# An antibody around a phenylalanine loop

A phenylalanine projects from a loop of the target, the protein with UniProt accession Q9YH85, and both chains of an antibody Fv gather around it. Beside it lie strands bearing aromatic and aliphatic side chains, with charged residues among them.

The target sequence: ASCIVSGYGHYLTFDGFSFDFQSSCALVLCTTIHGACERSDTFPTFTVTVTAKNEDRDTSLACVVKQVEVEVFNYYIVIHRAYKYTVMINNERLYLPLKLGQGKVNIFAFGFHIVVETDFGLKVVYDWKTFLSVTIPRSFQNLTYGLCGRYNGNPDDDLVAAGGTPRFGVTDFVQSWAKRDTFCR

The starting antibody: VH: QVQLVQSGAEVKKPGSSVKVSCKASGGTFSSYFMSWVRQAPGQGLEWIGGIIPSWGYANYNAKFQGRVTITVDKSTTTAYMELSSLRSEDTAVYFCARESGRSYSWGMDVWGQGTTVTVSS VL: DIQMTQSPSSLSASVGDRVTITCKASQSIDSYVAWYQQKPGKAPKFLIYAASSLQSGVPDRFSGSGSGTDFTLTISSLQPEDFATYFCQQSYDSPYTFGQGTKLEIK

Folding the sequences together gives this model.
């Protein structure tokens, strides 16, 4: 299943729920790391974070995806639109293509997109502008949290806040998944 | 071997629409980046847009935004390009082309044979 | 949009000659350039990607070079089958754009 972020702050969850929200915060799109439970040894853990910004226009209605972060295995990968076809890996800037951990993570250009793929089926596609897609295999059903929802076939429960509390409005939901919320909207 | 086979030539009147098909065989269709490129008689090449079938997301050249729709049917491994509100300057050969699902190619390495679209009153 | 300016628009050369075709981008595009060969009535054929990498099956008399804004396709010893029109294309950003083409005629 795929979760999609598109221009003007449009989100489509794994379960097909859509909502609109414009924020400059770094927001957790999809994570397997949540709550008090320890990490599972039966599946890999990861987190995908998106940061949007009004970079190419004067209005708050125009949003681009400025930055995508992927944390997986021992790698902290930062993709920033200002540095096309390069990525930061653990604070070192590297040029594409990259093969990490003997193929555990592959990062490459595909058309005018950047792709991050893992050996367990996580796939992140970003066009350096307004389109971001996160794809996960079916084996992650009910194992994910964040703005992309729960991946449980029910779009009505996708608005679960970071603390696992009952669903509330879109603003509260999105803010609960913000990594940097002191000065961001 | 990957092959792209396009639908046959079309003659259209101004203001109408055309839908060209591009059937892929061989390889992994869902992972291609499928592009549509046109070439007016005696002219160069112009990119219309593209789509990755696994995501269904189409990207368009702004010149054609609002007049073009690119879609796929994964069950038949076929890509489609529909251009509406046709004008005489849309007379061209329309190609589909793919970029490989192999990780490091930046170019369209397999092309369809082309579909001639003629727009005349 | 990134403009790709190709020169010359046409040229004539003899078998065995060395030919150079240039392509200039309106902004830096690193090495995200491809070259295509097109014969009359045919679809383009992919020759070079990433400015200098030869596609599988392309003879080594073809080479590409350049980075940033200035790119070159070279055919080191022309063969009769090299008669064609050649196009550069940037793959750095959407929309993809092509040079105007260079028609190469063999005497």
């Amino acid at each position: 299943a795929s979760c999609i972020v598109s221009g003007y702050g449009h989100y489509l969850t794994f379960d097909g729920f859509s909502f609109d929200f414009q924020s400059s915060c770094a927001l957790v799109l999809c994570t397997t790391i949540h709550g008090a439970c320890e990490r599972s040894d039966t599946f890999p853990t990861f987190t995908v974070t998106v940061t949007a910004k009004n970079e190419d226009r004067d209005t708050s209605l125009a949003c681009v995806v400025k930055q995508v972060e992927v944390e997986v295995f021992n790698y902290y990968i930062v993709i920033h639109r200002a540095y096309k076809y390069t990525v930061m890996i653990n604070n070192e800037r590297l040029y594409l293509p990259l093969k990490l951990g003997q193929g555990k993570v592959n990062i490459f250009a595909f058309g005018f997109h950047i792709v991050v793929e893992t050996d367990f089926g996580l796939k992140v596609v970003y066009d350096w502008k307004t389109f971001l897609s996160v794809t996960i295999p079916r084996s992650f059903q009910n194992l994910t949290y964040g703005l992309c929802g729960r991946y449980n076939g029910n779009p009505d429960d996708d608005l679960v806040a970071a603390g696992g509390t009952p669903r509330f409005g879109v603003t509260d939901f999105v803010q609960s998944w913000a990594k940097r919320d002191t000065f961001c909207r | 071997q990957v092959q792209l086979v396009q639908s046959g030539a079309e003659v259209k009147k101004p203001g109408s629409s055309v839908k060209v098909s591009c059937k892929a065989s061989g390889g992994t269709f869902s992972s291609y980046f499928m592009s549509w490129v046109r070439q007016a008689p005696g002219q160069g090449l112009e990119w219309i847009g593209g789509i990755i079938p696994s995501w269904g997301y189409a990207n368009y050249n702004a010149k054609f935004q609002g007049r073009v729709t690119i879609t796929v049917d994964k069950s038949t491994t076929t890509a489609y390009m529909e251009l509406s509100s046709l004008r005489s300057e849309d007379t061209a050969v329309y190609f589909c082309a793919r970029e490989s699902g192999r990780s490091y190619s930046w170019g369209m390495d397999v092309w369809g044979q082309g579909t001639t679209v003629t727009v005349s009153s | 949009d990134i403009q790709m300016t190709q020169s010359p628009s046409s040229l004539s050369a003899s078998v065995g000659d060395r030919v150079t075709i240039t392509c200039k981008a309106s902004q830096s595009i690193d090495s995200y350039v491809a070259w295509y060969q097109q014969k009359p009535g045919k679809a383009p054929k992919f020759l070079i990607y990433a400015a200098s990498s030869l596609q599988s099956g392309v003879p080594d008399r073809f080479s590409g070079s350049g980075s940033g804004t200035d790119f070159t396709l070279t055919i080191s010893s022309l063969q009769p089958e090299d008669f064609a029109t050649y196009f550069c294309q940037q793959s750095y950003d959407s929309p993809y754009t092509f040079g105007q083409g260079t028609k190469l005629e063999i005497k």

The structures and binding outcomes here are all predictions, with no laboratory measurements behind them. Numbering runs sequentially along each chain, without an antibody numbering scheme. Antibody residues are marked heavy or light, and each mutant is compared with the parent sequence, the best design up to that point.

At the start, that phenylalanine, target Phe112, touches heavy Phe33, Trp47 and Asn59, along with light Ser94 and Tyr96. Heavy CDR2 reaches toward target Lys123 and Val125, while light CDR3 meets target Lys84 and Tyr85.

## Heavy CDR2 and light CDR3

What happens with glutamate in place of heavy Ser54 and asparagine in place of light Ser94?

Result: Predicted affinity is about the same, and the parent sequence stays. Heavy Ser54 has no stable partner, whereas the glutamate forms a salt bridge with target Lys123. Light Asn94 does what the serine did, resting against target Phe112 and keeping a backbone hydrogen bond to target Lys129. Heavy Arg102 also comes near target Lys123, so repulsion may offset the new bridge.

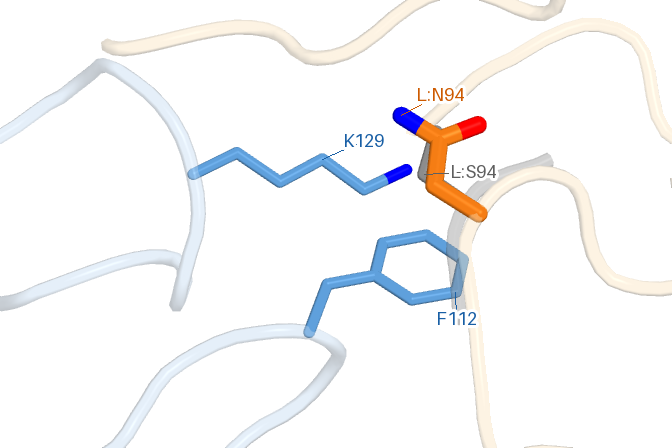
Asparagine in place of light Ser94 beside target Phe112 and Lys129, with the old side chain gray, the new one orange and target residues blue. Throughout, dashed lines are the polar contacts of just the one model drawn; the text follows the consensus of the predictions, so the two can differ.

What about asparagine in place of heavy Ser35, phenylalanine in place of heavy Trp55 and arginine in place of heavy Asn59?

Result: This mutant ranks level with the parent sequence and is set aside. Heavy Arg59 keeps the contact with target Phe112 and extends to target Phe131, adding a hydrogen bond to target His113 and a salt bridge with target Asp127. Heavy Phe55 still covers target Lys123 and Val125 but, lacking the indole nitrogen, loses the hydrogen bond to target Thr135. Heavy position 35 makes no lasting contact either way. Extra contacts need not add up to a better prediction.

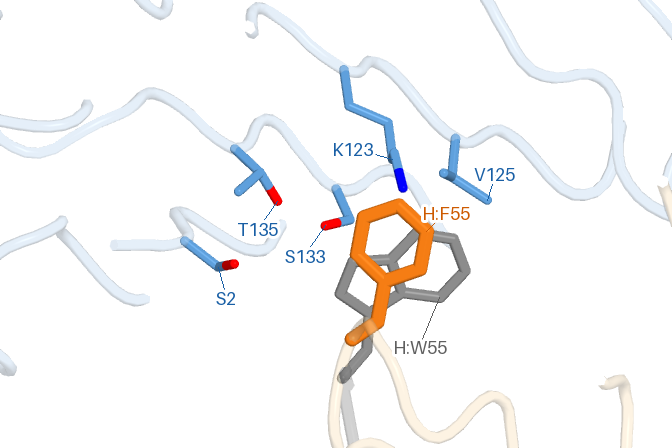
Phenylalanine in place of heavy Trp55, with target Ser2, Lys123, Val125, Ser133 and Thr135.

How does leucine in place of light Tyr92 fare?

Result: It is a poorer predicted binder, so tyrosine stays. Both side chains lie against target Lys84 and Tyr85, but the backbone hydrogen bonds to those residues disappear with leucine. The aromatic ring may help hold the two loops in a position where those bonds can form.

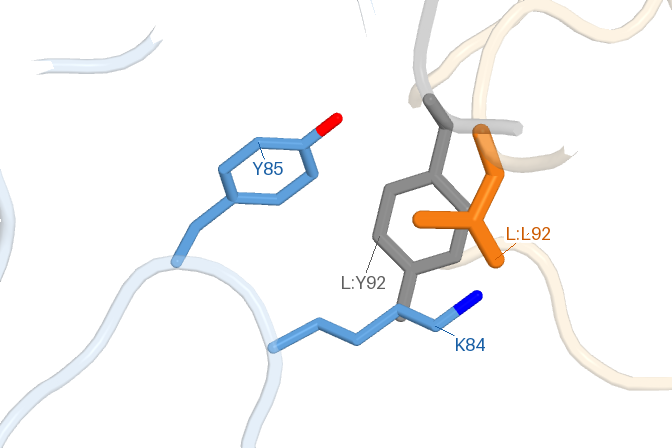
Leucine in place of light Tyr92, beside target Lys84 and Tyr85.

## The heavy-chain loops along the strands

What does valine in place of heavy Ser103 do?

Result: Predicted affinity falls, and the mutation is dropped. Either residue at this CDR3 position only grazes target Phe108 and Ala109, so the contacts do not explain the loss.

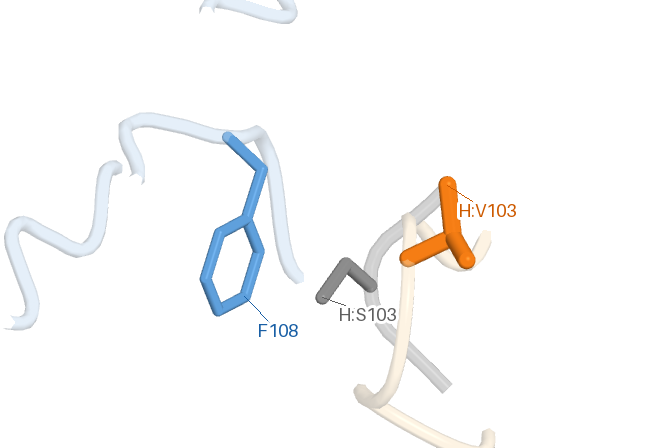
Valine in place of heavy Ser103, near target Phe108.

What follows from glutamate in place of heavy Ser54, phenylalanine in place of heavy Trp55 and tyrosine in place of light Asp30?

Result: The ranking hardly moves, and the parent sequence is retained. Heavy Glu54 again pairs with target Lys123, and light Tyr30 reaches target Tyr95 from a previously idle position. Heavy Phe55 stays on target Val125 but trades target Lys123 and Thr135 for Ser2, Phe131 and Ser133. Elsewhere, heavy Ile52 leaves target Phe110 and light Ser94 loses its bond to target Lys129, so gains and losses may cancel.

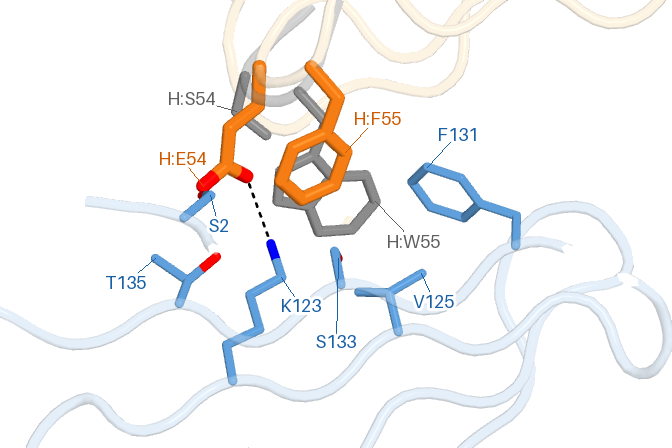
Phenylalanine in place of heavy Trp55 and glutamate in place of heavy Ser54, with target residues including Lys123, Val125 and Phe131.

How about leucine in place of heavy Trp55, threonine in place of heavy Ser103 and asparagine in place of light Ser94?

Result: The combination is expected to enhance affinity slightly, and it becomes the parent sequence. Heavy Leu55 gives up target Lys123 and Thr135 and settles against target Val125 and Phe131, a plausible home for a nonpolar side chain. Heavy Thr103 loses the serine's faint contacts, while light Asn94 stays on target Phe112 without the bond to target Lys129. No single mutation can take the credit.

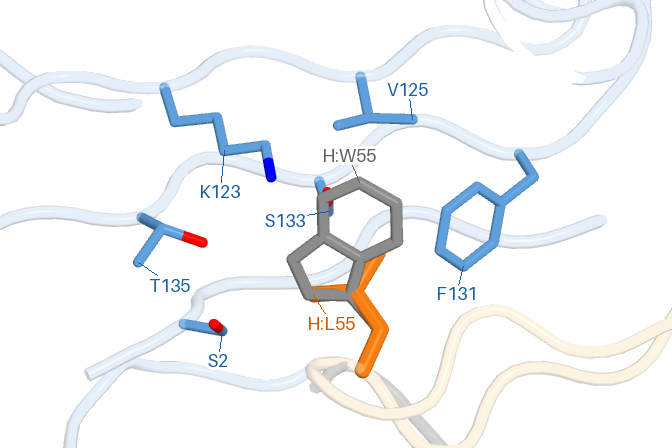
Leucine in place of heavy Trp55, with target residues including Lys123, Val125, Phe131 and Thr135.

What happens when heavy CDR3 takes proline in place of Ser100, proline in place of Ser105 and tyrosine in place of Trp106?

Result: Predicted affinity rises, and all three mutations are carried forward. The antibody shifts on the target, and heavy Pro105 meets target Tyr85 where the serine had no partner. Heavy positions 100 and 106 lose their marginal contacts. Heavy Tyr104 draws back from target Pro97 and Phe108, while heavy Arg102 moves onto Phe108 and forms a main-chain hydrogen bond with target Ala109. Proline restricts the backbone, so it may favor a loop shape that fits this strand, although the mutations are not tested separately.

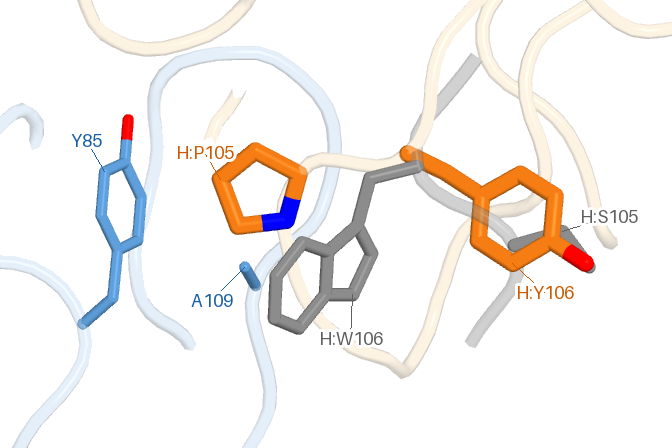
Tyrosine in place of heavy Trp106 and proline in place of heavy Ser105, near target Tyr85 and Ala109, with the old antibody overlaid on the new pose.

## The aromatic patch and its rim

What comes of valine in place of heavy Ile52, lysine in place of light Tyr32, glutamate in place of light Asp93 and methionine in place of light Tyr96?

Result: The mutant ranks far worse and is discarded. In the parent sequence, heavy Ile52 contacts target Phe110 and His113, light Tyr32 lies against target Tyr85, light Asp93 pairs with target Lys84, and light Tyr96 flanks target Phe112. The mutant cannot be placed reliably on the target, so its contacts are unknown. Disturbing so much of the interface at once is a likely cause, but the blame cannot be divided.

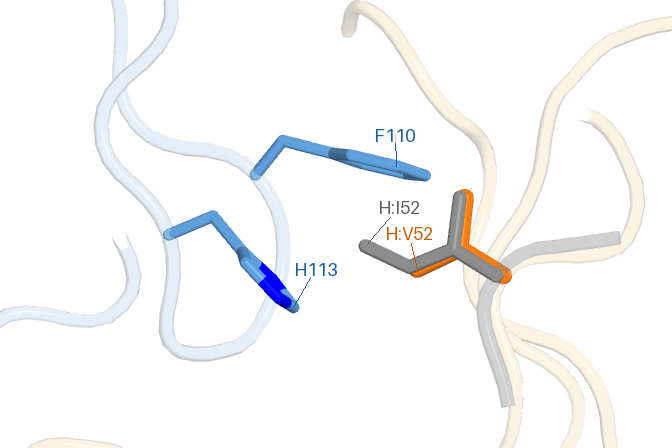
Valine in place of heavy Ile52, with target Phe110 and His113 and the old antibody overlaid on the new pose.

What if the heavy chain has tyrosine in place of Gly27, glutamate in place of Ser54, phenylalanine in place of Leu55, serine in place of Thr103 and tryptophan in place of Tyr106?

Result: This is a slightly better predicted binder, and it takes over as the parent sequence. Heavy Phe55 contacts target Val115 and Lys123, where the leucine had come to rest on Lys123 and Val125. Heavy position 103 makes a main-chain hydrogen bond with target Ala109 as either residue, and heavy positions 27 and 106 have no steady partner before or after. Heavy Glu54, replacing a serine that brushed target Phe110, sits near the like charge of target Glu117. The contacts give no clear source for the small gain.

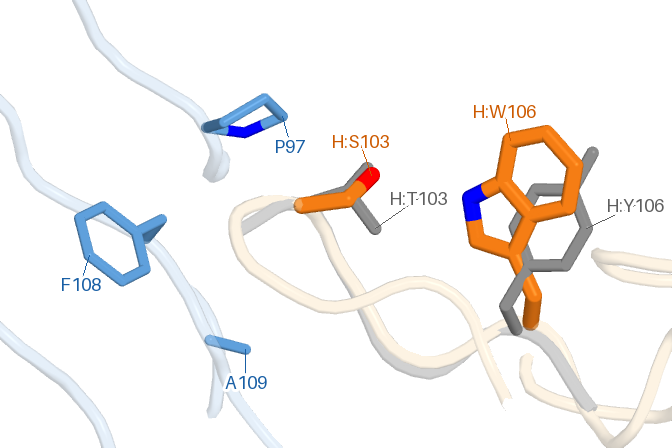
Serine in place of heavy Thr103 and tryptophan in place of heavy Tyr106, with target Pro97, Phe108 and Ala109.

## Heavy CDR3 and its neighbors

What is the effect of tyrosine in place of both heavy Trp106 and heavy Gly107?

Result: Predicted affinity falls sharply, and neither mutation is kept. Heavy Tyr106 gains contacts with target Tyr85 and Ala109, while heavy Tyr107, like the glycine, finds no partner. Heavy Arg102 loses its main-chain bond with target Ala109 and its contact with target Phe110. Because the previous parent sequence carried heavy Tyr106, suspicion falls on position 107, where the loop may need glycine's small size or flexibility.

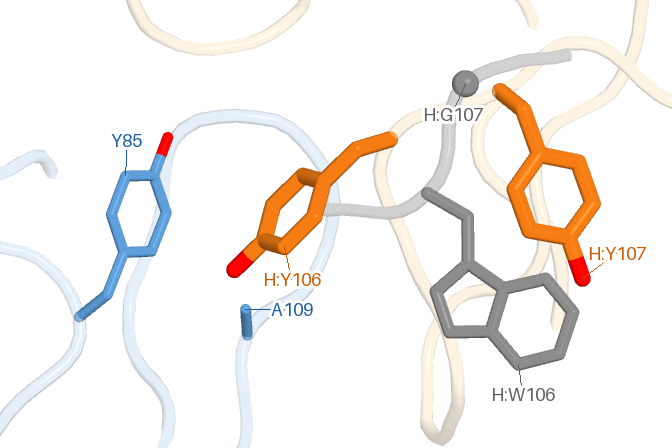
Tyrosine in place of heavy Trp106 and Gly107, with target Tyr85 and Ala109.

How does valine in place of heavy Ser103 combine with tyrosine in place of heavy Trp106?

Result: Little change in affinity is expected, and the parent sequence stands. Heavy Val103 keeps the main-chain bond with target Ala109, and heavy position 106 remains unengaged. Valine ranked worse in the starting loop, so its effect appears to depend on the surroundings.

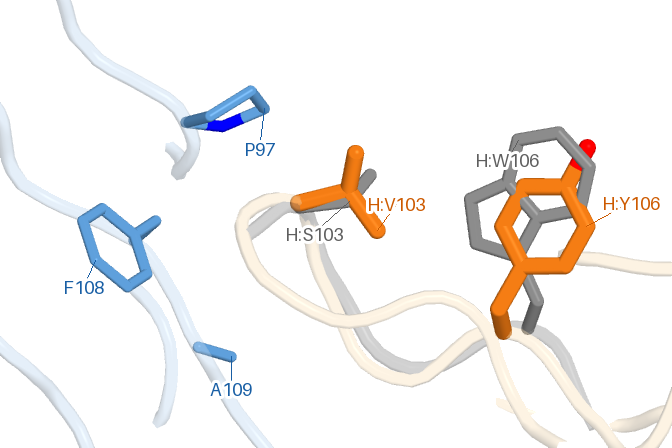
Valine in place of heavy Ser103 and tyrosine in place of heavy Trp106, with target Pro97, Phe108 and Ala109.

And threonine in place of heavy Ser103, with leucine in place of light Ser91?

Result: The pair ranks about the same and is not adopted. Heavy Thr103 also preserves the bond with target Ala109, as suits an interaction made by the backbone. Light Leu91 turns a glancing contact with target Tyr85 into a backbone hydrogen bond, while heavy Tyr57 parts from target His113.

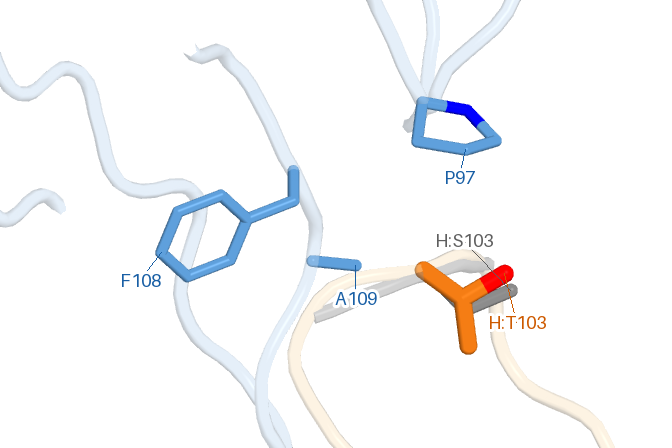
Threonine in place of heavy Ser103, with target Pro97, Phe108 and Ala109.

What about aspartate in place of heavy Ser31, tryptophan in place of heavy Tyr104 and tyrosine in place of heavy Trp106?

Result: These mutations are expected to reduce affinity and are left behind. Heavy Tyr104 only skims target Leu96, Pro97 and Ala109, whereas the tryptophan sits against Pro97. Contacts at heavy positions 31 and 106 are unchanged. Farther away, hydrogen bonds form to target His113 and Lys129, but heavy Phe55 loses target Val115 and heavy Tyr57 loses His113.

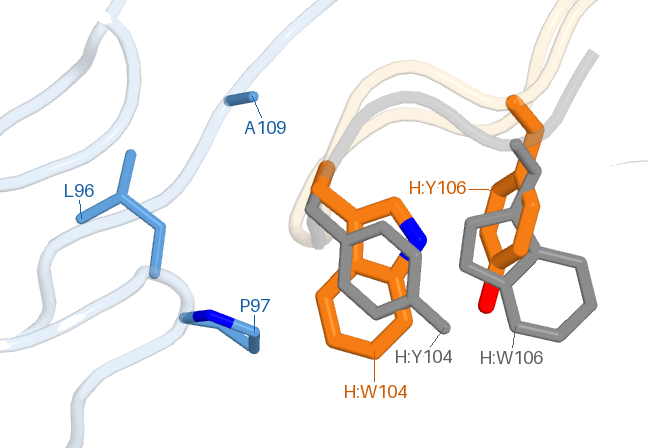
Tryptophan in place of heavy Tyr104 and tyrosine in place of heavy Trp106, with target Leu96, Pro97 and Ala109.

What do aspartate in place of heavy Ser31 and tyrosine in place of heavy Trp106 do by themselves?

Result: Predicted affinity holds roughly steady, and the parent sequence remains. Heavy Asp31 brushes target Phe110 as the serine did, and heavy position 106 still lacks a partner. Heavy Tyr57 again loses target His113, but heavy Phe55 keeps target Val115. The comparison points to heavy Trp104 as the previous mutant's liability, perhaps because its larger ring nudges the antibody's fit elsewhere.

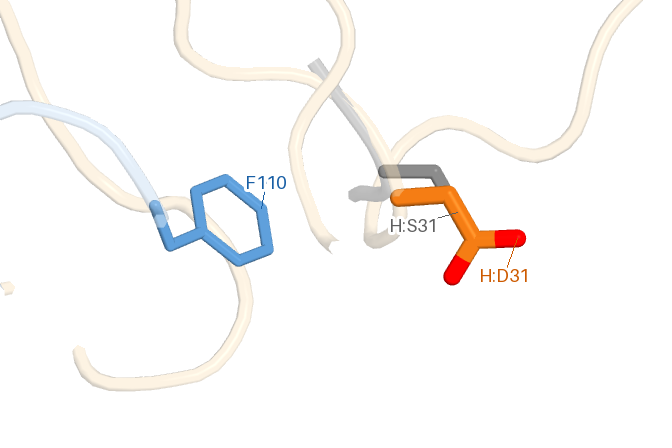
Aspartate in place of heavy Ser31, near target Phe110.

## The whole interface

The best design overall: VH: QVQLVQSGAEVKKPGSSVKVSCKASGYTFSSYFMSWVRQAPGQGLEWIGGIIPEFGYANYNAKFQGRVTITVDKSTTTAYMELSSLRSEDTAVYFCAREPGRSYPWGMDVWGQGTTVTVSS VL: DIQMTQSPSSLSASVGDRVTITCKASQSIDSYVAWYQQKPGKAPKFLIYAASSLQSGVPDRFSGSGSGTDFTLTISSLQPEDFATYFCQQSYDNPYTFGQGTKLEIK

It ranks far better than the start. Its heavy chain has gained Tyr27, Glu54, Phe55, Pro100 and Pro105, and its light chain Asn94.

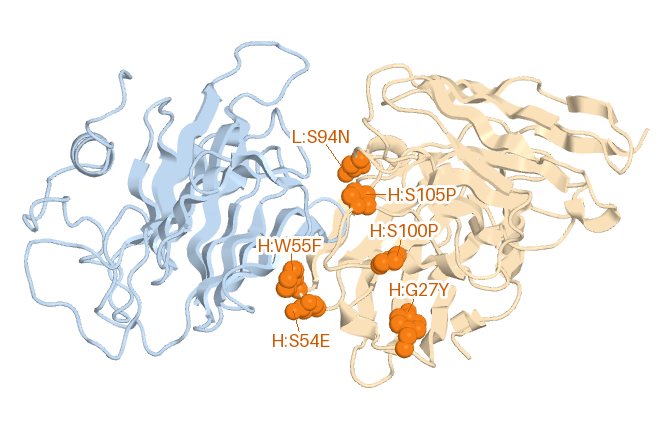
The final complex, with the target pale blue, the antibody pale orange and side chains that differ from the start as orange spheres.

The predictions favor a largely aromatic enclosure for target Phe112, built from heavy Phe33, heavy Trp47 and light Tyr96, with heavy Ile52 against target Phe110 and His113. At target Lys84 and Tyr85, they favor tyrosine over leucine at light position 92, alongside light Tyr32 and the salt bridge from light Asp93. The strand surface around target Val115 and Val125 accepts several hydrophobic side chains at heavy position 55, with heavy Tyr57 nearby.

In heavy CDR3, the favored loop carries prolines at 100 and 105 and bonds to target Ala109 through the backbone at 102 and 103. Heavy Arg102 also lies against target Phe108 and Phe110 and pairs with target Glu117. In that loop, serine, threonine or valine is tolerated at heavy 103, and tryptophan or tyrosine at heavy 106. The predictions argue against tryptophan at heavy 104, against replacing several established contact residues at once, and probably against a bulky side chain in place of heavy Gly107.